Side-chain swaps in a nanobody against a RidA family protein

The target was a RidA family protein from Sphingomonadales, possibly one domain of it, and the binder was a nanobody (VHH).

Target sequence: MPITKINPDTLPDAGSLGYTQVVTSPPGTLIFCSGQVALDRDGTPVPEDLAEQSRIAAGNVKLALEAAGATPGDITAMRLYIVDLDPEKMAAVGSALPALFGGSAPAATAIGVTSLADPDYKVEIEVTAVVS

Starting design: EVQLVESGGGLVQAGGSLRLSCAASGSKYIGLIVGWYRQAPGKQRVVVASILGRRITNYSNSVKGRFTISRDNAKNTVYLQMNSLKPEDTAVYYCWLQLFTGTDYWGQGTQVTVSS

Modelled complex:
Amino acid sequence: MPITKINPDTLPDAGSLGYTQVVTSPPGTLIFCSGQVALDRDGTPVPEDLAEQSRIAAGNVKLALEAAGATPGDITAMRLYIVDLDPEKMAAVGSALPALFGGSAPAATAIGVTSLADPDYKVEIEVTAVVS
Amino acid sequence: EVQLVESGGGLVQAGGSLRLSCAASGSKYIGLIVGWYRQAPGKQRVVVASILGRRITNYSNSVKGRFTISRDNAKNTVYLQMNSLKPEDTAVYYCWLQLFTGTDYWGQGTQVTVSS
């Protein structure tokens, strides 16, 4: 059974903004992925460009999901952590999100932070998912 | 489907002002991020001003202090107030918005011409 996306009339219309207010799932395996940053297993230097970092982090989310037998369509919630968030930074991160989502995002949060675990990291993407 | 409609462009003398408007159809809210870009003849389209949510704004250095982006939630409209216009501000101005999925939409553009 796939997840269900709910935008109740009692909350602001998240559908027109491209995300979902509430996600429910039937019973299944809960998948919790560590936050992903712009690192690969080959030691490639972290790029300075935020859009490029976001592409790498989104790719790593896909790899983490694959390890659990999941796909991006199984994502129930996503959190974006963006260093010193401003409109241009949100746009750069957003440019990488179509790789994870086609028509709509799951429950979603974007958060500006002062720093991540290394000063080179400008974005971190955390997801949860469910598979039957 | 979201459609963006720009208005308010035109011809103005240097030192003058214009106010651009961008209205989104097919949505009760104009996206998470809304911005104004411009493209001068023979140049790349570049960001001029952007607004995240209701009040978090950014401006390019070339327009800081002269241009103001604002949002009227009751009208689902974003504005660009352009003051102290210079000939180098001559360009086609585009409204742009991005949804949380990363999907973006562009308006068709409105010409702003600043004569010396």
């Amino acid at each position: 059974m796939p997840i269900t996306k709910i935008n109740p009339d009692t909350l602001p219309d998240a559908g027109s903004l491209g995300y979902t207010q509430v996600v429910t799932s039937p019973p299944g395996t809960l998948i919790f992925c560590s936050g992903q940053v712009a690192l690969d297993r080959d030691g490639t230097p972290v790029p300075e460009d935020l859009a490029e970092q976001s592409r790498i982090a989104a790719g790593n989310v896909k790899l983490a999901l694959e390890a659990a037998g999941a796909t991006p369509g199984d994502i129930t919630a996503m959190r974006l952590y963006i260093v010193d968030l401003d409109p241009e930074k949100m746009a750069a991160v957003g440019s990488a999100l179509p790789a994870l989502f086609g028509g709509s995002a799951p429950a979603a949060t974007a958060i500006g932070v002062t720093s991540l675990a290394d000063p080179d990291y400008k974005v971190e993407i955390e997801v949860t998912a469910v598979v039957s | 489907e979201v459609q963006l409609v720009e208005s308010g462009g035109g011809l103005v003398q240097a030192g003058g002002s214009l106010r651009l408007s961008c209205a989104a159809s097919g949505s009760k809210y104009i996206g998470l991020i809304v911005g104004w870009y411009r493209q001068a003849p023979g140049k790349q389209r570049v960001v001029v001003a952007s607004i995240l949510g209701r009040r978090i704004t950014n401006y390019s250095n070339s327009v800081k202090g002269r241009f103001t982006i604002s949002r009227d939630n009751a009208k689902n409209t974003v504005y660009l107030q352009m003051n102290s216009l210079k000939p180098e501000d001559t360009a086609v101005y585009y409204c742009w918005l991005q949804l949380f999925t990363g999907t973006d939409y562009w308006g068709q553009g409105t010409q702003v011409t600043v004569s010396s």

Nothing was tested at the bench: all structures and changes in binding are model predictions. Residues are numbered sequentially along each chain, not by an antibody scheme.

The starting design sat on the target through all three CDR loops. In CDR3, Phe100 lay against the target's Gly18, Tyr19 and strand residues Met78, Leu80, Ala108 and Ala110, with a backbone-to-backbone hydrogen bond to Leu17. Binder Leu99 and Thr101 made contacts on either side. The binder's Leu32 and Ile33 (CDR1), Leu52, Ile56 and Asn58 (CDR2), and Trp96 and Gln98 (CDR3) covered a target loop and helix running from Leu85 to Gly94. Binder Tyr29 rested on target Asp13. Each trial was built on the current lead, initially this design, and compared with it.

Trial 1. Computed p.Thr103Val against the current lead; the outcome was flat for binding. Thr103, in CDR3, only grazed the target's Pro98, and valine grazed Pro98 and target Gly102. The swap traded a hydroxyl for a methyl of similar size at the rim of the interface, where neither group seemed to contribute much. It was not kept.

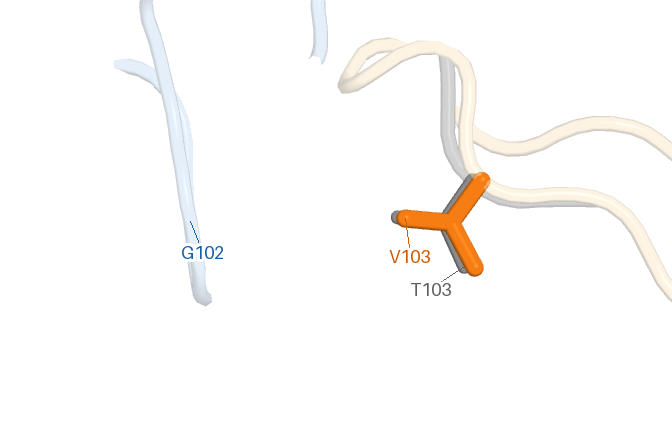
The p.Thr103Val swap beside target Gly102, with the old side chain in gray, the new one in orange and the target in blue. These views use one predicted model apiece and draw its polar contacts as dashes; the description keeps to bonds found in a majority of the models.

Trial 2. The swap p.Leu52Ala was worth a look, because it severely impaired predicted binding. Leu52, in CDR2, had nestled against the target's Leu85, Asp86, Pro87 and Met90, and the alanine variant could not be placed reliably. A lone methyl probably fell short of this largely nonpolar patch, giving up the burial that leucine provided. Leu52 stayed.

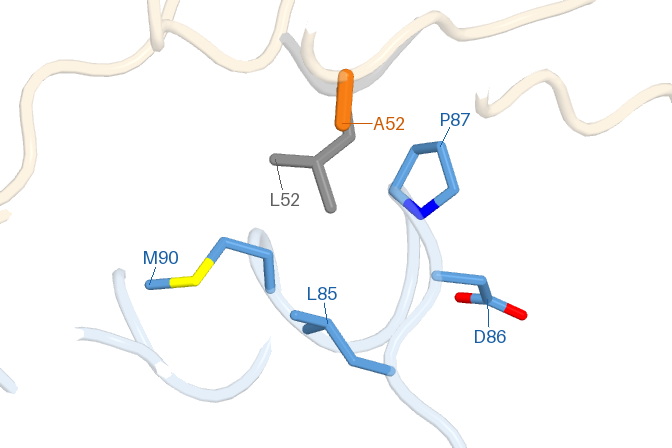
The p.Leu52Ala variant laid onto the earlier design's pose, with target Leu85, Asp86, Pro87 and Met90.

Trial 3. The p.Phe100Tyr/p.Gly102Thr variant was predicted to bind the target far worse. Phe100 had occupied the hydrophobic site around target Tyr19, Met78 and Leu80, while binder Gly102 lay just within reach of the target's Gly94, Leu97 and Pro98. No dependable pose emerged. Tyrosine may have pushed a hydroxyl into nonpolar surroundings, or threonine may have crowded the helix or restricted the CDR3 backbone. The two effects could not be separated, and both swaps were dropped.

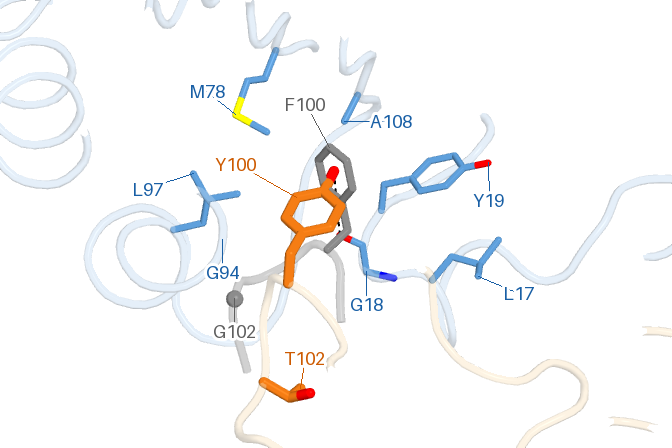
The p.Phe100Tyr/p.Gly102Thr swaps with target Leu17, Gly18, Tyr19, Met78, Gly94, Leu97 and Ala108.

Trial 4. Relative to the current lead, p.Leu32Asn/p.Leu52His was expected to bind far worse. Both binder leucines had leaned on target Met90, with Leu52 also covering Leu85 to Pro87, and the variant's position was uncertain. Polar side chains pay to shed water, and this patch probably offered little in return. That reading agreed with the alanine result at 52, although neither swap could be blamed individually here. The lead was unchanged.

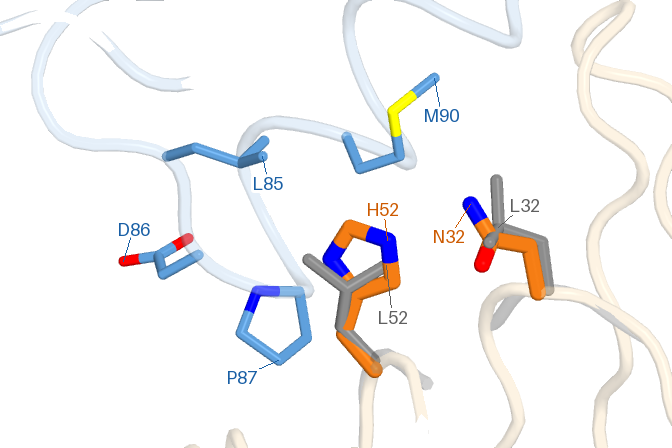
The p.Leu32Asn/p.Leu52His variant laid onto the earlier design's pose, with target Leu85, Asp86, Pro87 and Met90.

Trial 5. Following p.Phe100Val, predicted binding to the target was reduced. The phenyl ring had stretched from the target's Gly18 and Tyr19 across to its strands, and with valine the model settled on no firm arrangement. Valine is also hydrophobic, so the loss suggested that this site needed reach and a broad, flat face as well. Phe100 was retained.

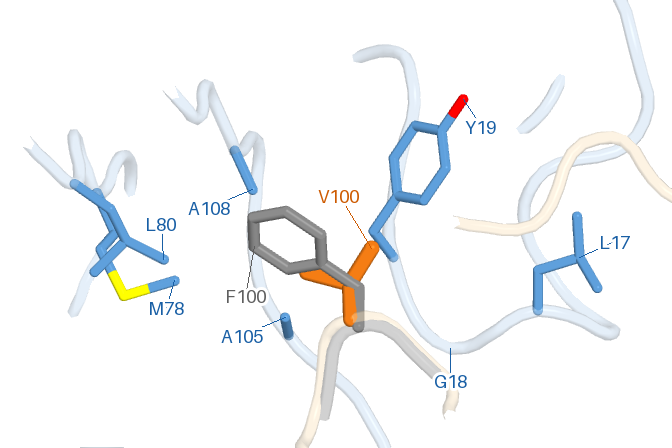
The p.Phe100Val swap with target Leu17, Gly18, Tyr19, Met78, Leu80, Ala105 and Ala108.

Trial 6. The modelled interaction made by the p.Leu99Pro variant lost strength against the current lead. Binder Leu99 had rested on target Leu17, and the variant had no trustworthy pose. Proline shortened the side chain and constrained the backbone right beside Phe100, so it may have disturbed both the leucine pairing and the neighboring hydrogen bond. The swap was discarded.

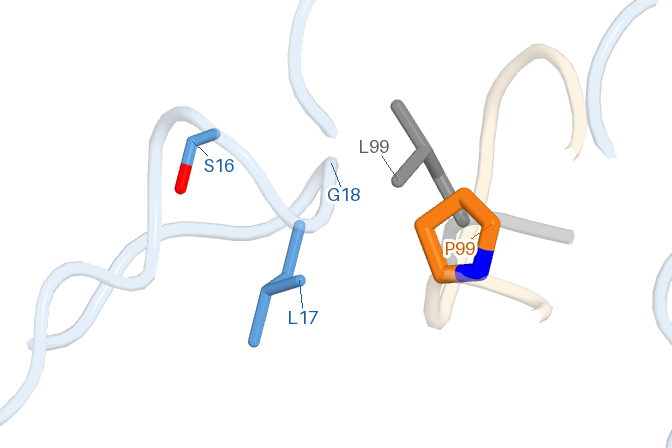
The p.Leu99Pro swap with target Ser16, Leu17 and Gly18.

Trial 7. Computed p.Leu99Trp/p.Thr101Tyr against the current lead; the outcome was negative for binding. In the lead, Leu99 met target Leu17, and Thr101 fitted against target Gly18, Ser104 and Ala105. The new contacts could not be assigned with confidence. Large aromatics flanking Phe100 may have kept it from seating, though either swap alone could have been responsible. Neither was carried forward.

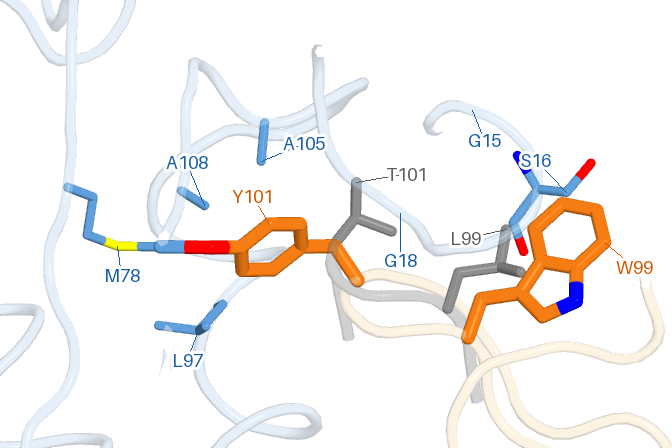
The p.Leu99Trp/p.Thr101Tyr swaps with target Gly15, Ser16, Gly18, Met78, Leu97, Ala105 and Ala108.

Trial 8. The pair p.Gln98Leu/p.Phe100Leu was worth a look, because it impaired computed binding. Gln98 had hydrogen-bonded to the backbone of target Ala91 and lain against Gly94, while Phe100 filled its hydrophobic site. The variant was not convincingly placed. A leucine side chain at 98 could not make that hydrogen bond, and leucine at 100, like valine, lacked the ring. Either loss might have explained the result, and the lead stood.

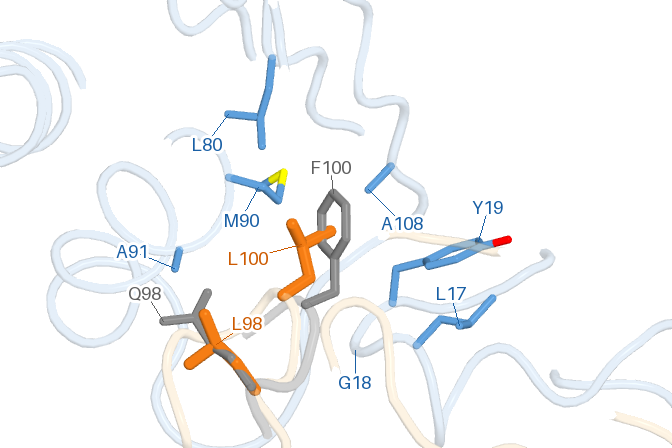
The p.Gln98Leu/p.Phe100Leu swaps with target Leu17, Gly18, Tyr19, Leu80, Met90, Ala91 and Ala108.

Trial 9. The p.Ser27Ile variant was predicted to bind the target worse. Ser27, in CDR1, had only brushed target Ser16, yet isoleucine left the pose in doubt. So light a contact did not explain the loss; possibly a branched side chain altered the shape of the loop. Serine remained.

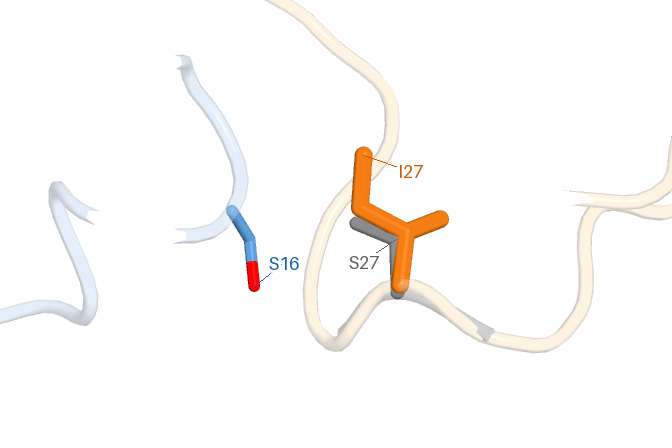
The p.Ser27Ile swap beside target Ser16.

Trial 10. Relative to the current lead, p.Ile56Met was expected to bind better. Ile56, in CDR2, had contacted only target Pro87, whereas methionine extended over Leu85, Asp86 and Pro87. Its longer, unbranched chain probably followed the target's loop more closely. Binder Tyr29 lost its contact with Asp13, and Leu52 its contact with Asp86, but the balance was favorable and the variant became the current lead.

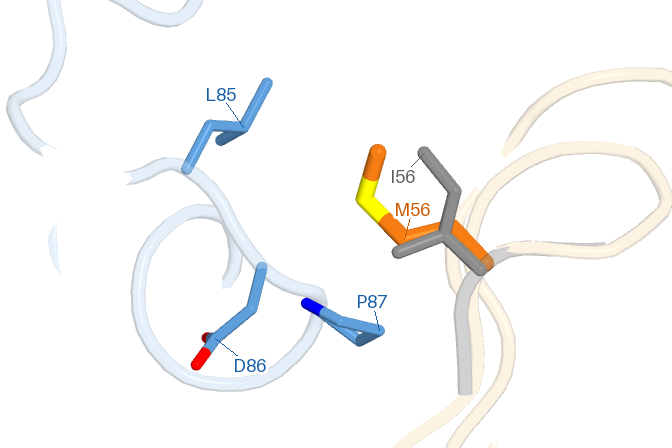
The p.Ile56Met swap with target Leu85, Asp86 and Pro87.

Trial 11. Following p.Gly31Arg, predicted binding to the target was sharply reduced. Gly31, in CDR1, had made glancing contact with target Leu17, and arginine gave no credible pose. There may have been no room for a side chain here, least of all a long, charged one, or the loop may have needed glycine's backbone freedom. The swap was dropped.

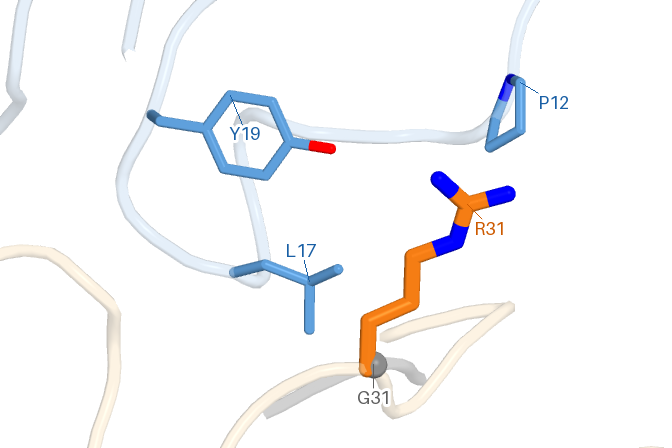
The p.Gly31Arg swap with target Pro12, Leu17 and Tyr19.

Trial 12. The modelled interaction made by the p.Ser27Thr variant lost strength against the current lead. Where serine had skimmed target Ser16, threonine hydrogen-bonded to its backbone, and binder Phe100 gained packing against target Leu17. These gains did not account for the outcome. Threonine and isoleucine both branch at the beta carbon, which this part of CDR1 may have tolerated poorly. Ser27 was kept.

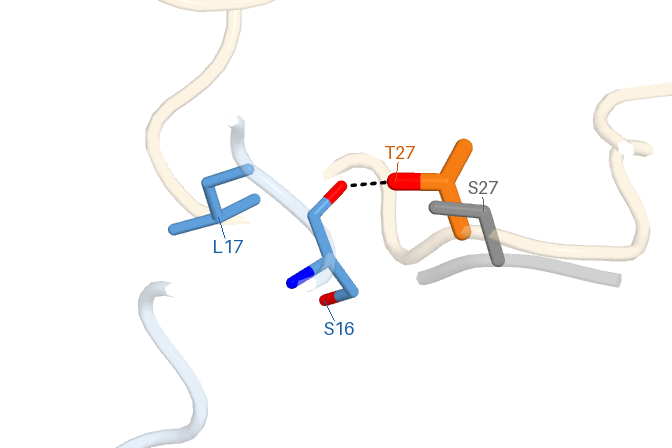
The p.Ser27Thr swap with target Ser16 and Leu17.

Trial 13. Computed p.Gly31Ser against the current lead; the outcome was negative for binding. Serine touched target Leu17 as lightly as glycine had, and binder Ser27 gained a hydrogen bond to target Ser16, so the contacts offered no clear cause. Taken with the larger loss for arginine, the result suggested that even a small side chain at 31 strained or crowded the loop. Glycine stayed.

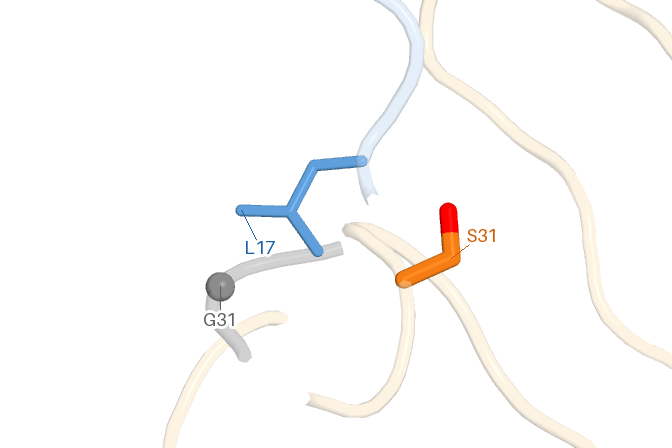
The p.Gly31Ser swap beside target Leu17, with the old binder laid onto the new pose.

Trial 14. The swap p.Ile33Val was worth a look, because it improved predicted binding. Ile33, in CDR1, had sat on target Met90 and Ala91; valine sat on Pro87 and Met90. Binder Ile30 also gained packing against target Leu17, and Gln98 against Ala91. Removing one carbon while keeping a branched, nonpolar side chain may have let the surrounding loops settle closer. This variant, still carrying Met56, became the current lead.

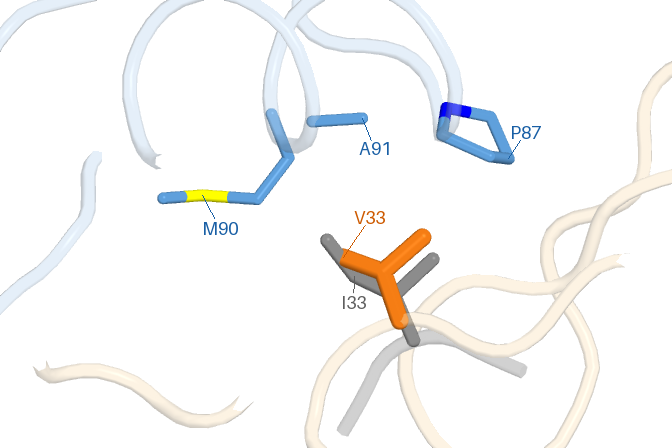
The p.Ile33Val swap with target Pro87, Met90 and Ala91.

Trial 15. The p.Ile51Val/p.Asn58Lys variant was predicted to bind the target better. At CDR2 position 51, either side chain only grazed target Pro87. In the lead, Asn58 hydrogen-bonded to target Asp86 and lay against Asp86 and Pro87. Lysine kept that packing, reached Glu88 and formed salt bridges with both acidic residues, while binder framework residue Val47 also met Glu88. Charge pairing was a plausible source of the gain, but neither swap was tried alone. Both were kept.

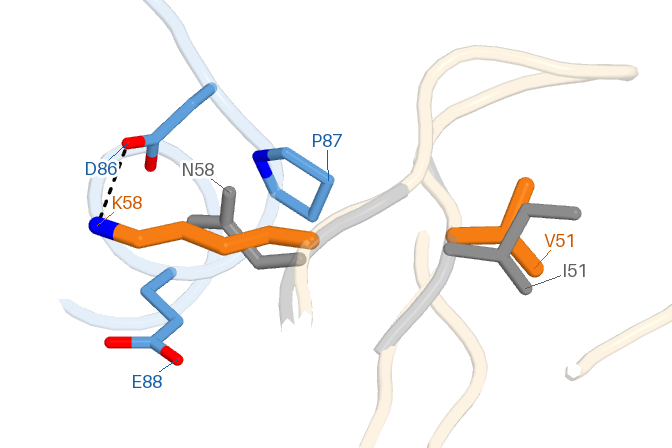
The p.Ile51Val/p.Asn58Lys swaps with target Asp86, Pro87 and Glu88.

The best design overall carried p.Ile33Val/p.Ile51Val/p.Ile56Met/p.Asn58Lys and was predicted to bind far better than the start. Its interface was modelled with confidence. Phe100 held its original site, Met56 lay on target Asp86 and Pro87, and binder Ile30 and Gly31 made backbone hydrogen bonds with target Ser16.

Final design: EVQLVESGGGLVQAGGSLRLSCAASGSKYIGLVVGWYRQAPGKQRVVVASVLGRRMTKYSNSVKGRFTISRDNAKNTVYLQMNSLKPEDTAVYYCWLQLFTGTDYWGQGTQVTVSS

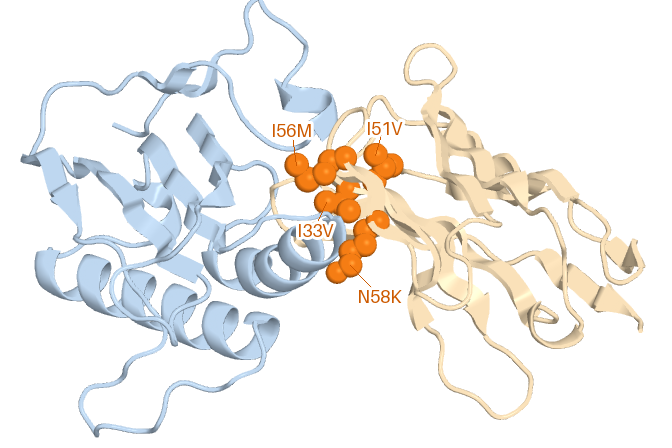
The whole final complex, with the target in pale blue, the binder in pale orange and side chains that differ from the start as orange spheres.

Against this target, the predictions favored a binder that covered two hydrophobic sites. The one around target Tyr19, Met78 and Leu80 suited phenylalanine at binder position 100, with leucine at 99 against target Leu17. The one around target Leu85, Pro87 and Met90 suited leucine at 52, compact valine at 33 and flexible methionine at 56. Lysine at 58, tested only alongside Val51, complemented the target's acidic Asp86 and Glu88. Binder Leu32, Gln98, Thr101 and Gly102 were changed only in losing pairs, so the case for keeping them was less direct, while position 103 accepted threonine or valine. The predictions argued against shrinking Leu52 or Phe100, proline at 99, beta-branching at 27 and replacing Gly31, and more tentatively against polar groups in either hydrophobic site or large aromatics flanking Phe100.